# Shaping a nanobody against a Pseudomonas aeruginosa AMP-binding protein

The starting design is a 112-residue nanobody that sits against a largely helical face of an AMP-binding protein from Pseudomonas aeruginosa. All structures and changes in binding here are computational predictions, and none has been checked by experiment.

Target, possibly a single domain of the protein: AAGVHGEIELSYRELNRRANVLAHRLRAEGVGPDVPVGIAMQRSPELVVALLAALKAGGAYVPMDPSYPAERLAFLAEDSGIGLLLTQTFLQDELPFNAQLTNLCLDDPSLF

Starting nanobody: EVQLVESGGGLVQAGGSLRLSCVASGIISDDNFLAWYRQPPGNERDWVATIYQKLKFYADSVKGRFTVSRDNAKNTLYLQMNSLEPEDTATYYCWDSRNGIWGQGTLVTVSS

The two are predicted to dock like this:
Amino acid sequence: AAGVHGEIELSYRELNRRANVLAHRLRAEGVGPDVPVGIAMQRSPELVVALLAALKAGGAYVPMDPSYPAERLAFLAEDSGIGLLLTQTFLQDELPFNAQLTNLCLDDPSLF
Amino acid sequence: EVQLVESGGGLVQAGGSLRLSCVASGIISDDNFLAWYRQPPGNERDWVATIYQKLKFYADSVKGRFTVSRDNAKNTLYLQMNSLEPEDTATYYCWDSRNGIWGQGTLVTVSS
Repeated sequence: AAGVHGEIELSYRELNRRANVLAHRLRAEGVGPDVPVGIAMQRSPELVVALLAALKAGGAYVPMDPSYPAERLAFLAEDSGIGLLLTQTFLQDELPFNAQLTNLCLDDPSLF
Repeated sequence: EVQLVESGGGLVQAGGSLRLSCVASGIISDDNFLAWYRQPPGNERDWVATIYQKLKFYADSVKGRFTVSRDNAKNTLYLQMNSLEPEDTATYYCWDSRNGIWGQGTLVTVSS
């Protein structure tokens, strides 16, 4: 499970703020109950933001653990039909088929 | 495999209160993202509230009126709904992030 650092009140406000910004972006990209978003991220505060945003946008997401074999990750992306991936900049070179997906890297502070 | 069963819905007058329950067949814990959604008649499913560890998040439309909580010993998620308005009329669903599973839903009707 993802961990959260810092004071609960500060973490709550910032997590919620970032999740709201991301959720609006996800909805603008067409994500919703019938249109999932992929999530391929290491355990981190950013993962908590990604999960919360996906729930706010409609609950449709595809978990794609970066530790899965590349063949499994490719299958998940193909089978789910996602067009958008939430990930982290340092993982982009490790993930298969990123070239055909729109990537949002949550470790990029300019996204918020 | 986790199954979710919602209950506690019914007909209530505006200004009234209801408490919804969602019983999971599997173990829930503080590490789960658990959520309530609602689907008004003829509309898409909307996010209502999420609980993760001690953190609780609410849609603007229900903030201050609804409270999400859980009892891990009973594998149950709750939604306390106060000051109900006709616009709260919907089928309410619970969601568990680990399994991507929806419950059957419980209908809440708020009459004016």

Residues are numbered sequentially along each chain, not by an antibody scheme. The binder's Phe33, Thr50, Tyr52 and Trp95 cover a hydrophobic patch formed by the target's Val48, Leu51, Leu52 and Leu55. Nearby, the binder's Leu55, Lys56 and Phe57 meet target Tyr12. The framework also takes part: Tyr37 hydrogen-bonds to the backbone of target Leu55, Trp47 lies against target Leu55 and Lys56, and Glu44 forms a salt bridge with target Arg27.

Each round makes one or more swaps in the reference, the best design so far, and is compared with it.

## The aromatic side chains and the target's helices

Round 1 makes the CDR1 swap F33I, and predicted binding is reduced. The binder's Phe33 spans target Val48, Leu51 and Leu55, whereas the variant cannot be placed reliably on the target. Isoleucine is hydrophobic but shorter and branched near the backbone, so it may fail to cover the same surface.

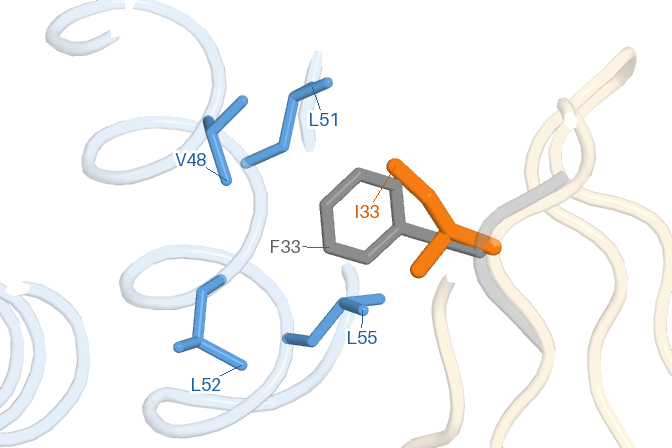
F33I, overlaid on the earlier design's pose near target Val48, Leu51, Leu52 and Leu55, with the old side chain gray, the new one orange and target residues blue. Each close-up shows one of several predicted models, with close polar atoms joined by dashes; a bond that most other predictions lack is treated as absent in the text.

Y52Q+F57L, in round 2, ranks lower. In CDR2, Tyr52 rests on target Val48, and Phe57 on target Tyr12, Asn16 and Leu52. Replacing both rings plausibly removes useful packing, but the variant's pose is uncertain and neither swap can be singled out.

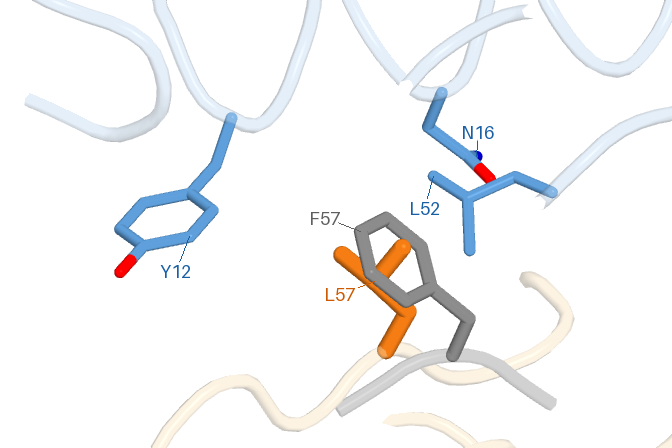
F57L beside target Tyr12, Asn16 and Leu52.

With F33L in round 3, predicted binding is reduced, and no dependable pose emerges. Leucine branches farther out than isoleucine, yet neither substitutes for the binder's phenylalanine. This suggests that the patch around target Val48, Leu51 and Leu55 calls for a broad ring as well as hydrophobicity.

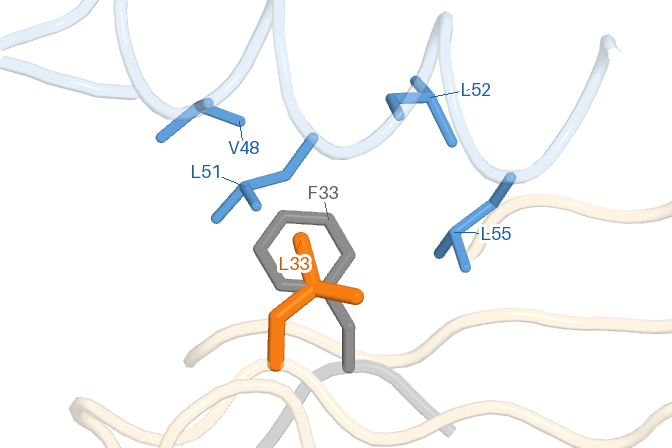
F33L beside target Val48, Leu51, Leu52 and Leu55.

Round 4 tries F57L+W95F, which ranks lower. The binder gives up the ring beside target Tyr12 and shrinks the CDR3 ring on target Leu55. Its placement becomes unclear, and the two effects cannot be separated.

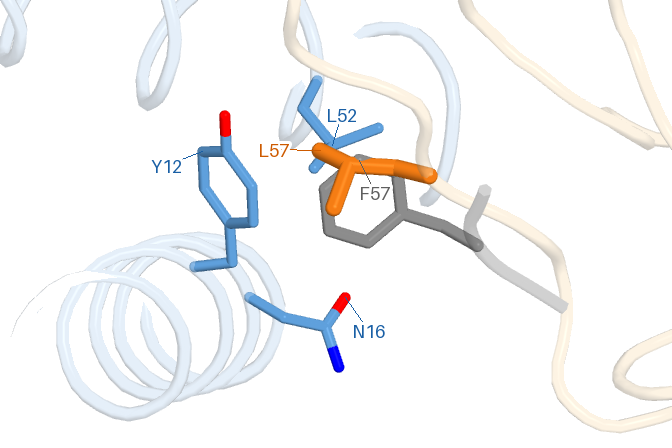
F57L with target Tyr12, Asn16 and Leu52 around it.

F57K reduces predicted binding in round 5 and leaves the binding geometry unresolved. A flexible, charged lysine is probably a poor replacement for a flat ring lying against target Tyr12, Asn16 and Leu52. Because this swap comes alone, it is direct evidence that the binder's Phe57 matters.

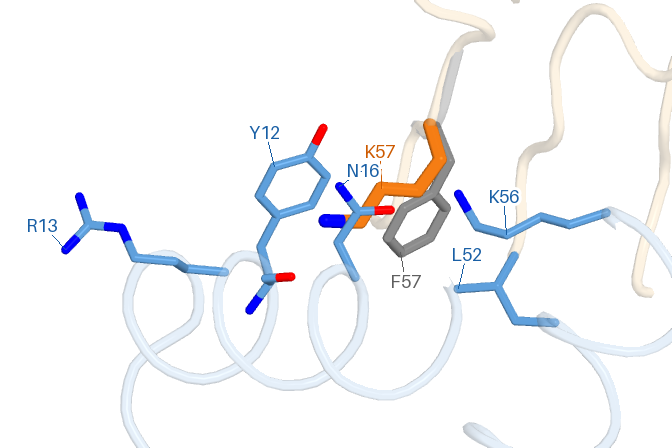
F57K, overlaid on the earlier design's pose near target Tyr12, Arg13, Asn16, Leu52 and Lys56.

## Along CDR2

In round 6, Q53M leaves predicted binding essentially unchanged. Neither glutamine nor methionine at this binder position keeps a lasting contact with the target, so the added hydrophobicity seems to have nothing to act on. The swap is not kept.

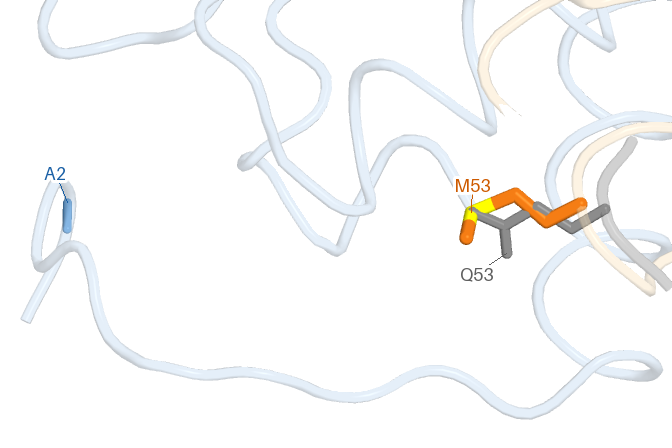
Q53M with target Ala2.

Round 7 combines K56P+S97A and ranks lower, without a trustworthy pose. The binder's Lys56 hydrogen-bonds through its backbone to target Tyr12, while Ser97 in CDR3 only grazes target Tyr61. Proline restricts the backbone and lacks an amide hydrogen, so it could disturb that bond, though losing the serine hydroxyl may also count.

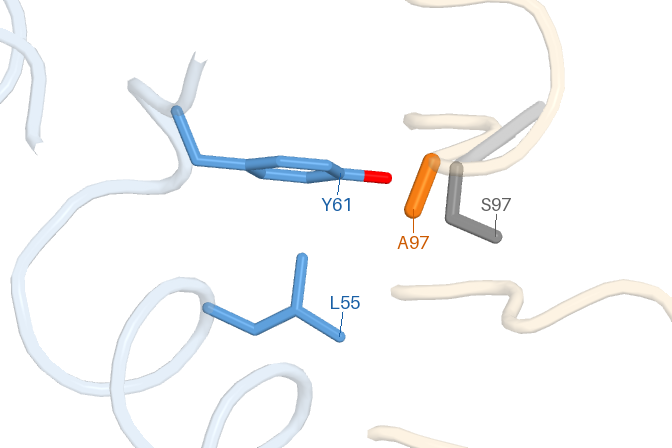
S97A, overlaid on the earlier design's pose near target Leu55 and Tyr61.

Predicted binding is reduced by T50S in round 8. The binder's Thr50 sits against target Leu52, and serine keeps its hydroxyl while dropping its methyl group. No firm pose shows the consequence, but that small piece of nonpolar packing is the likely loss. The starting design is still the reference.

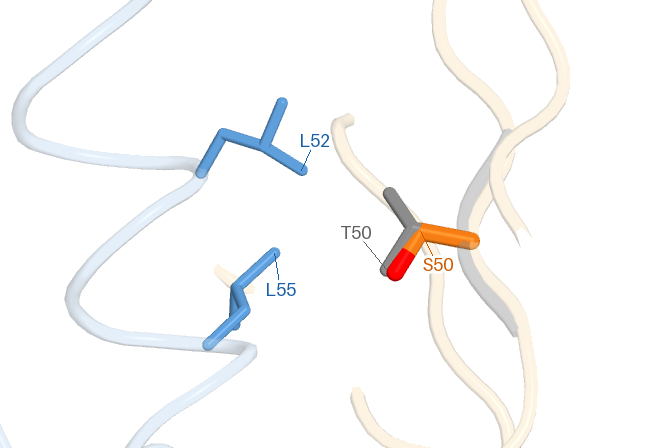
T50S, overlaid on the earlier design's pose near target Leu52 and Leu55.

## CDR3, the target's strands and the Tyr12 site

Round 9 introduces G100R, and predicted binding is greatly improved. The binder's Gly100 has no persistent target contact, whereas Arg100 reaches Pro63 in a target strand. The contact is packing, with no salt bridge seen, so the gain may come from arginine's long side chain extending the interface. Replacing glycine could also steady CDR3. This variant becomes the reference.

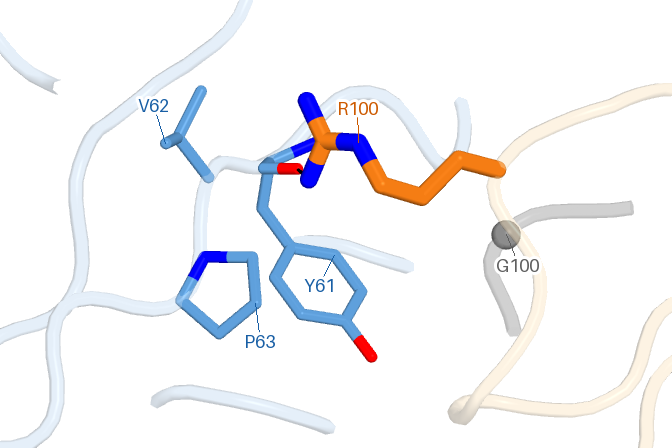
G100R beside target Tyr61, Val62 and Pro63.

K56E+W95L ranks higher in round 10, and both swaps are carried forward. The binder's Glu56 retains the backbone hydrogen bond to target Tyr12 despite the charge reversal. Leu95 only brushes target Leu55 and Gly59, where tryptophan had rested against Leu55. These contacts do not explain the gain, and neither swap can claim it alone.

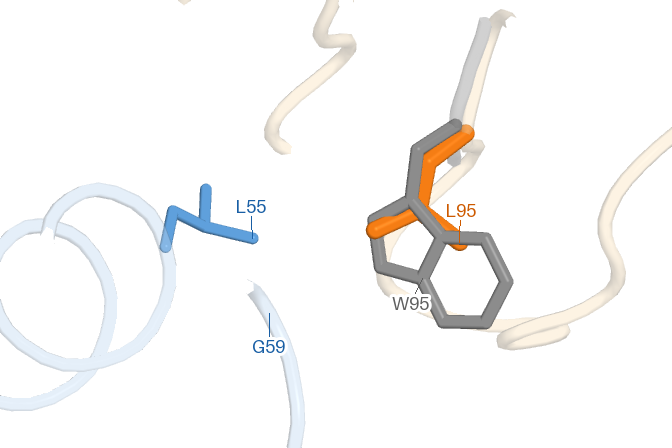
W95L beside target Leu55 and Gly59.

For L55K+S97N, in round 11, predicted binding is sharply reduced. In the reference, the binder's Leu55 leans on target Tyr12, and Ser97 now lies against target Tyr61 and hydrogen-bonds to it through the backbone. The variant has no convincing pose. Lysine may spoil a nonpolar contact, asparagine may crowd the strand, or both.

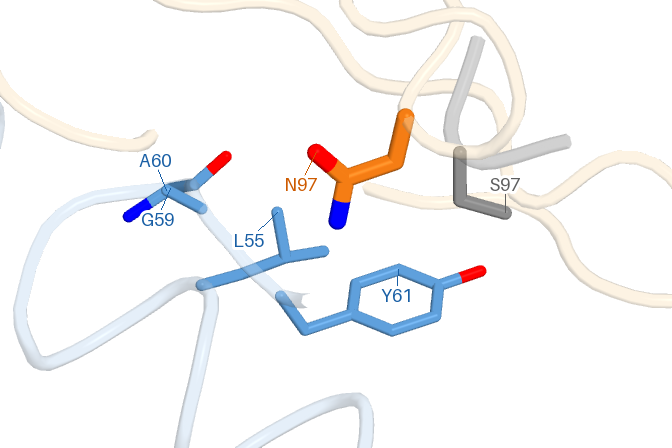
S97N among target Leu55, Gly59, Ala60 and Tyr61.

Round 12, E56F+S97I, ranks far lower. The binder's Glu56 and Ser97 make backbone hydrogen bonds to target Tyr12 and Tyr61 respectively, and with bulky hydrophobic replacements the complex cannot be modelled with confidence. A side chain can upset a backbone bond by shifting its loop. Serine may suit the close approach to Tyr61, but every swap at 97 has come with a partner, so this remains tentative.

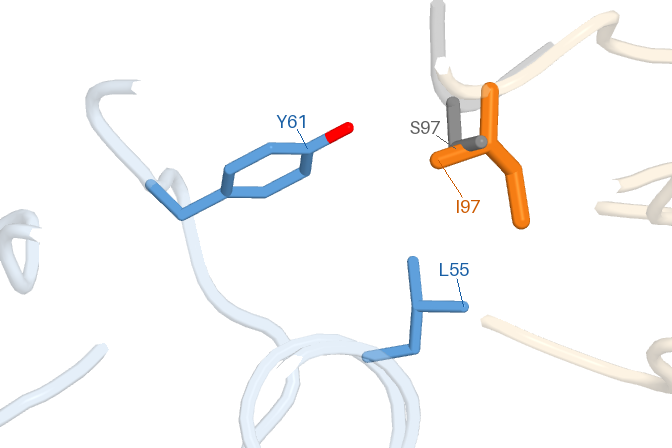
S97I beside target Leu55 and Tyr61.

## The rim and the hydrophobic center

D31W, in round 13, reduces predicted binding. The binder's Asp31 in CDR1 has no stable contact with the target, and tryptophan gains only a glancing touch on target Val4. A large hydrophobic ring left mostly unburied may cost more than that touch returns.

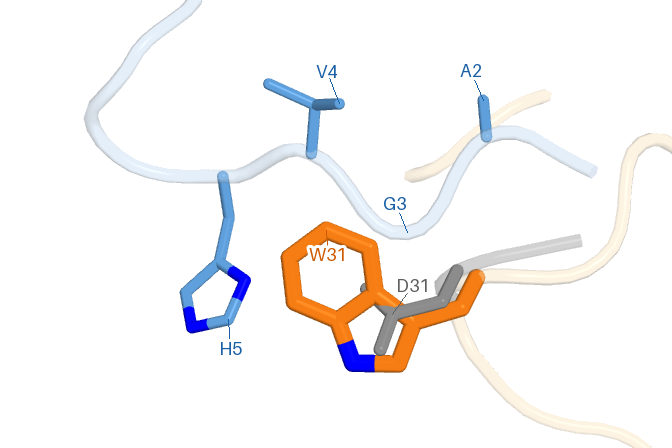
D31W near target Ala2, Gly3, Val4 and His5.

Round 14 makes L95A, and the variant ranks far lower, with no well-defined pose. The binder's Leu95 touches target Leu55 and Gly59 only lightly, yet cutting it back to a methyl group is costly. Its bulk probably fills space at the interface or supports CDR3, so a light contact need not mean a dispensable residue.

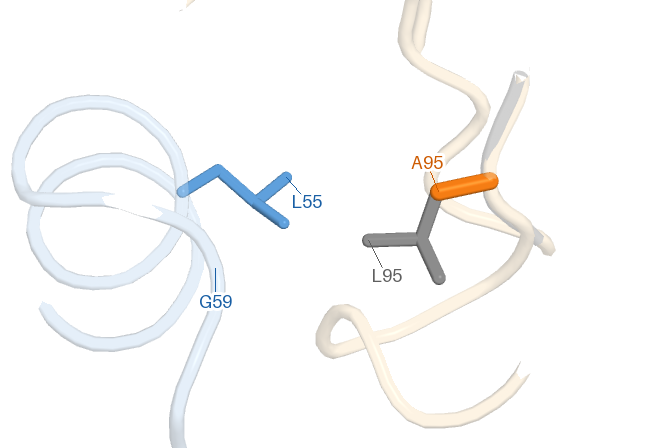
L95A, overlaid on the earlier design's pose near target Leu55 and Gly59.

With T50I+L95F in round 15, predicted binding is improved, and the pair enters the reference. The binder's Ile50 keeps threonine's contact with target Leu52 and adds target Leu55. Phe95 settles against target Leu55 and Tyr61, while framework Trp47 loses its contact with that leucine. Fuller nonpolar packing is a reasonable explanation, consistent with the losses from serine at 50 and alanine at 95, although the credit cannot be divided. W95F appeared in a lower-ranking pair in round 4, but with F57L and in a different background.

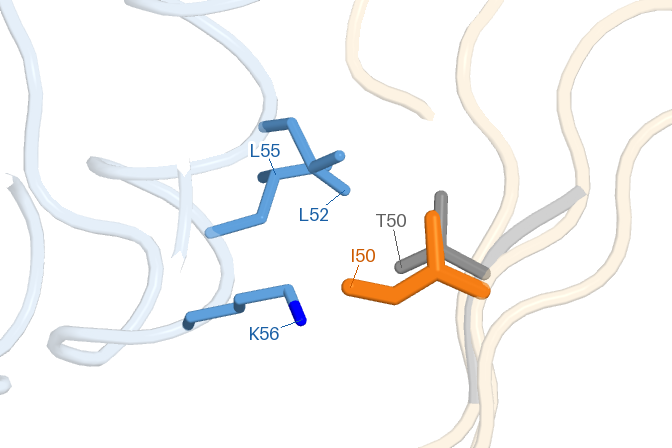
T50I beside target Leu52, Leu55 and Lys56.

Round 16 tests E56T, and predicted binding is about unchanged, so Glu56 stays. Threonine makes the same backbone hydrogen bond to target Tyr12. Lysine, glutamate and threonine all support this bond, which suggests that the binder's backbone geometry matters more here than charge.

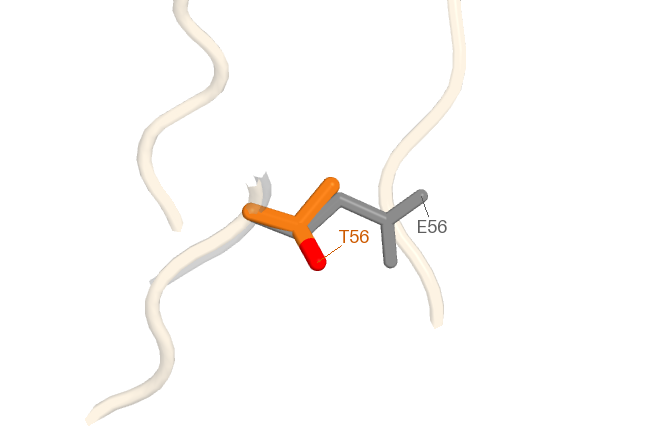
E56T, with no target residue close enough to be drawn.

## What this target wants

The best design is the one from round 15, carrying T50I+K56E+W95F+G100R. It ranks far higher than the start, and its interface is predicted with confidence.

Final nanobody: EVQLVESGGGLVQAGGSLRLSCVASGIISDDNFLAWYRQPPGNERDWVAIIYQKLEFYADSVKGRFTVSRDNAKNTLYLQMNSLEPEDTATYYCFDSRNRIWGQGTLVTVSS

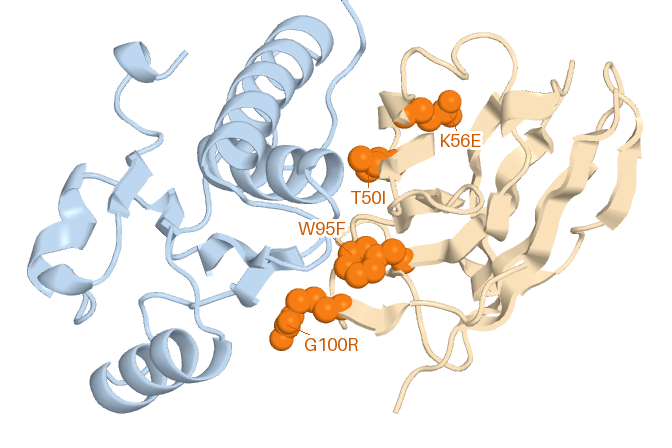
The whole final complex, with the target pale blue, the binder pale orange and side chains that differ from the start as orange spheres.

The predictions favor full hydrophobic coverage of target Val48, Leu51, Leu52 and Leu55. On the binder, that means phenylalanine at 33 and a substantial nonpolar side chain at 95, with Ile50 and Phe95 the best pairing tried and Tyr52 retained over target Val48. Around target Tyr12, they favor the binder's Phe57, accompanied by Leu55 and a residue at 56 that preserves the backbone hydrogen bond, such as glutamate or threonine.

On the target's strands, the favored binder uses Arg100, the clearest single gain, to reach Tyr61 and Pro63, and keeps the small Ser97 bonded to Tyr61. Framework Tyr37, Glu44 and Trp47 complete the modelled interface, although they were never varied.

The predictions argue against leucine or isoleucine at binder position 33, lysine at 57, serine at 50, alanine at 95 and tryptophan at 31. Replacing Tyr52, Leu55 or Ser97, or putting proline or phenylalanine at 56, also looks unfavorable, but that evidence comes only from paired swaps.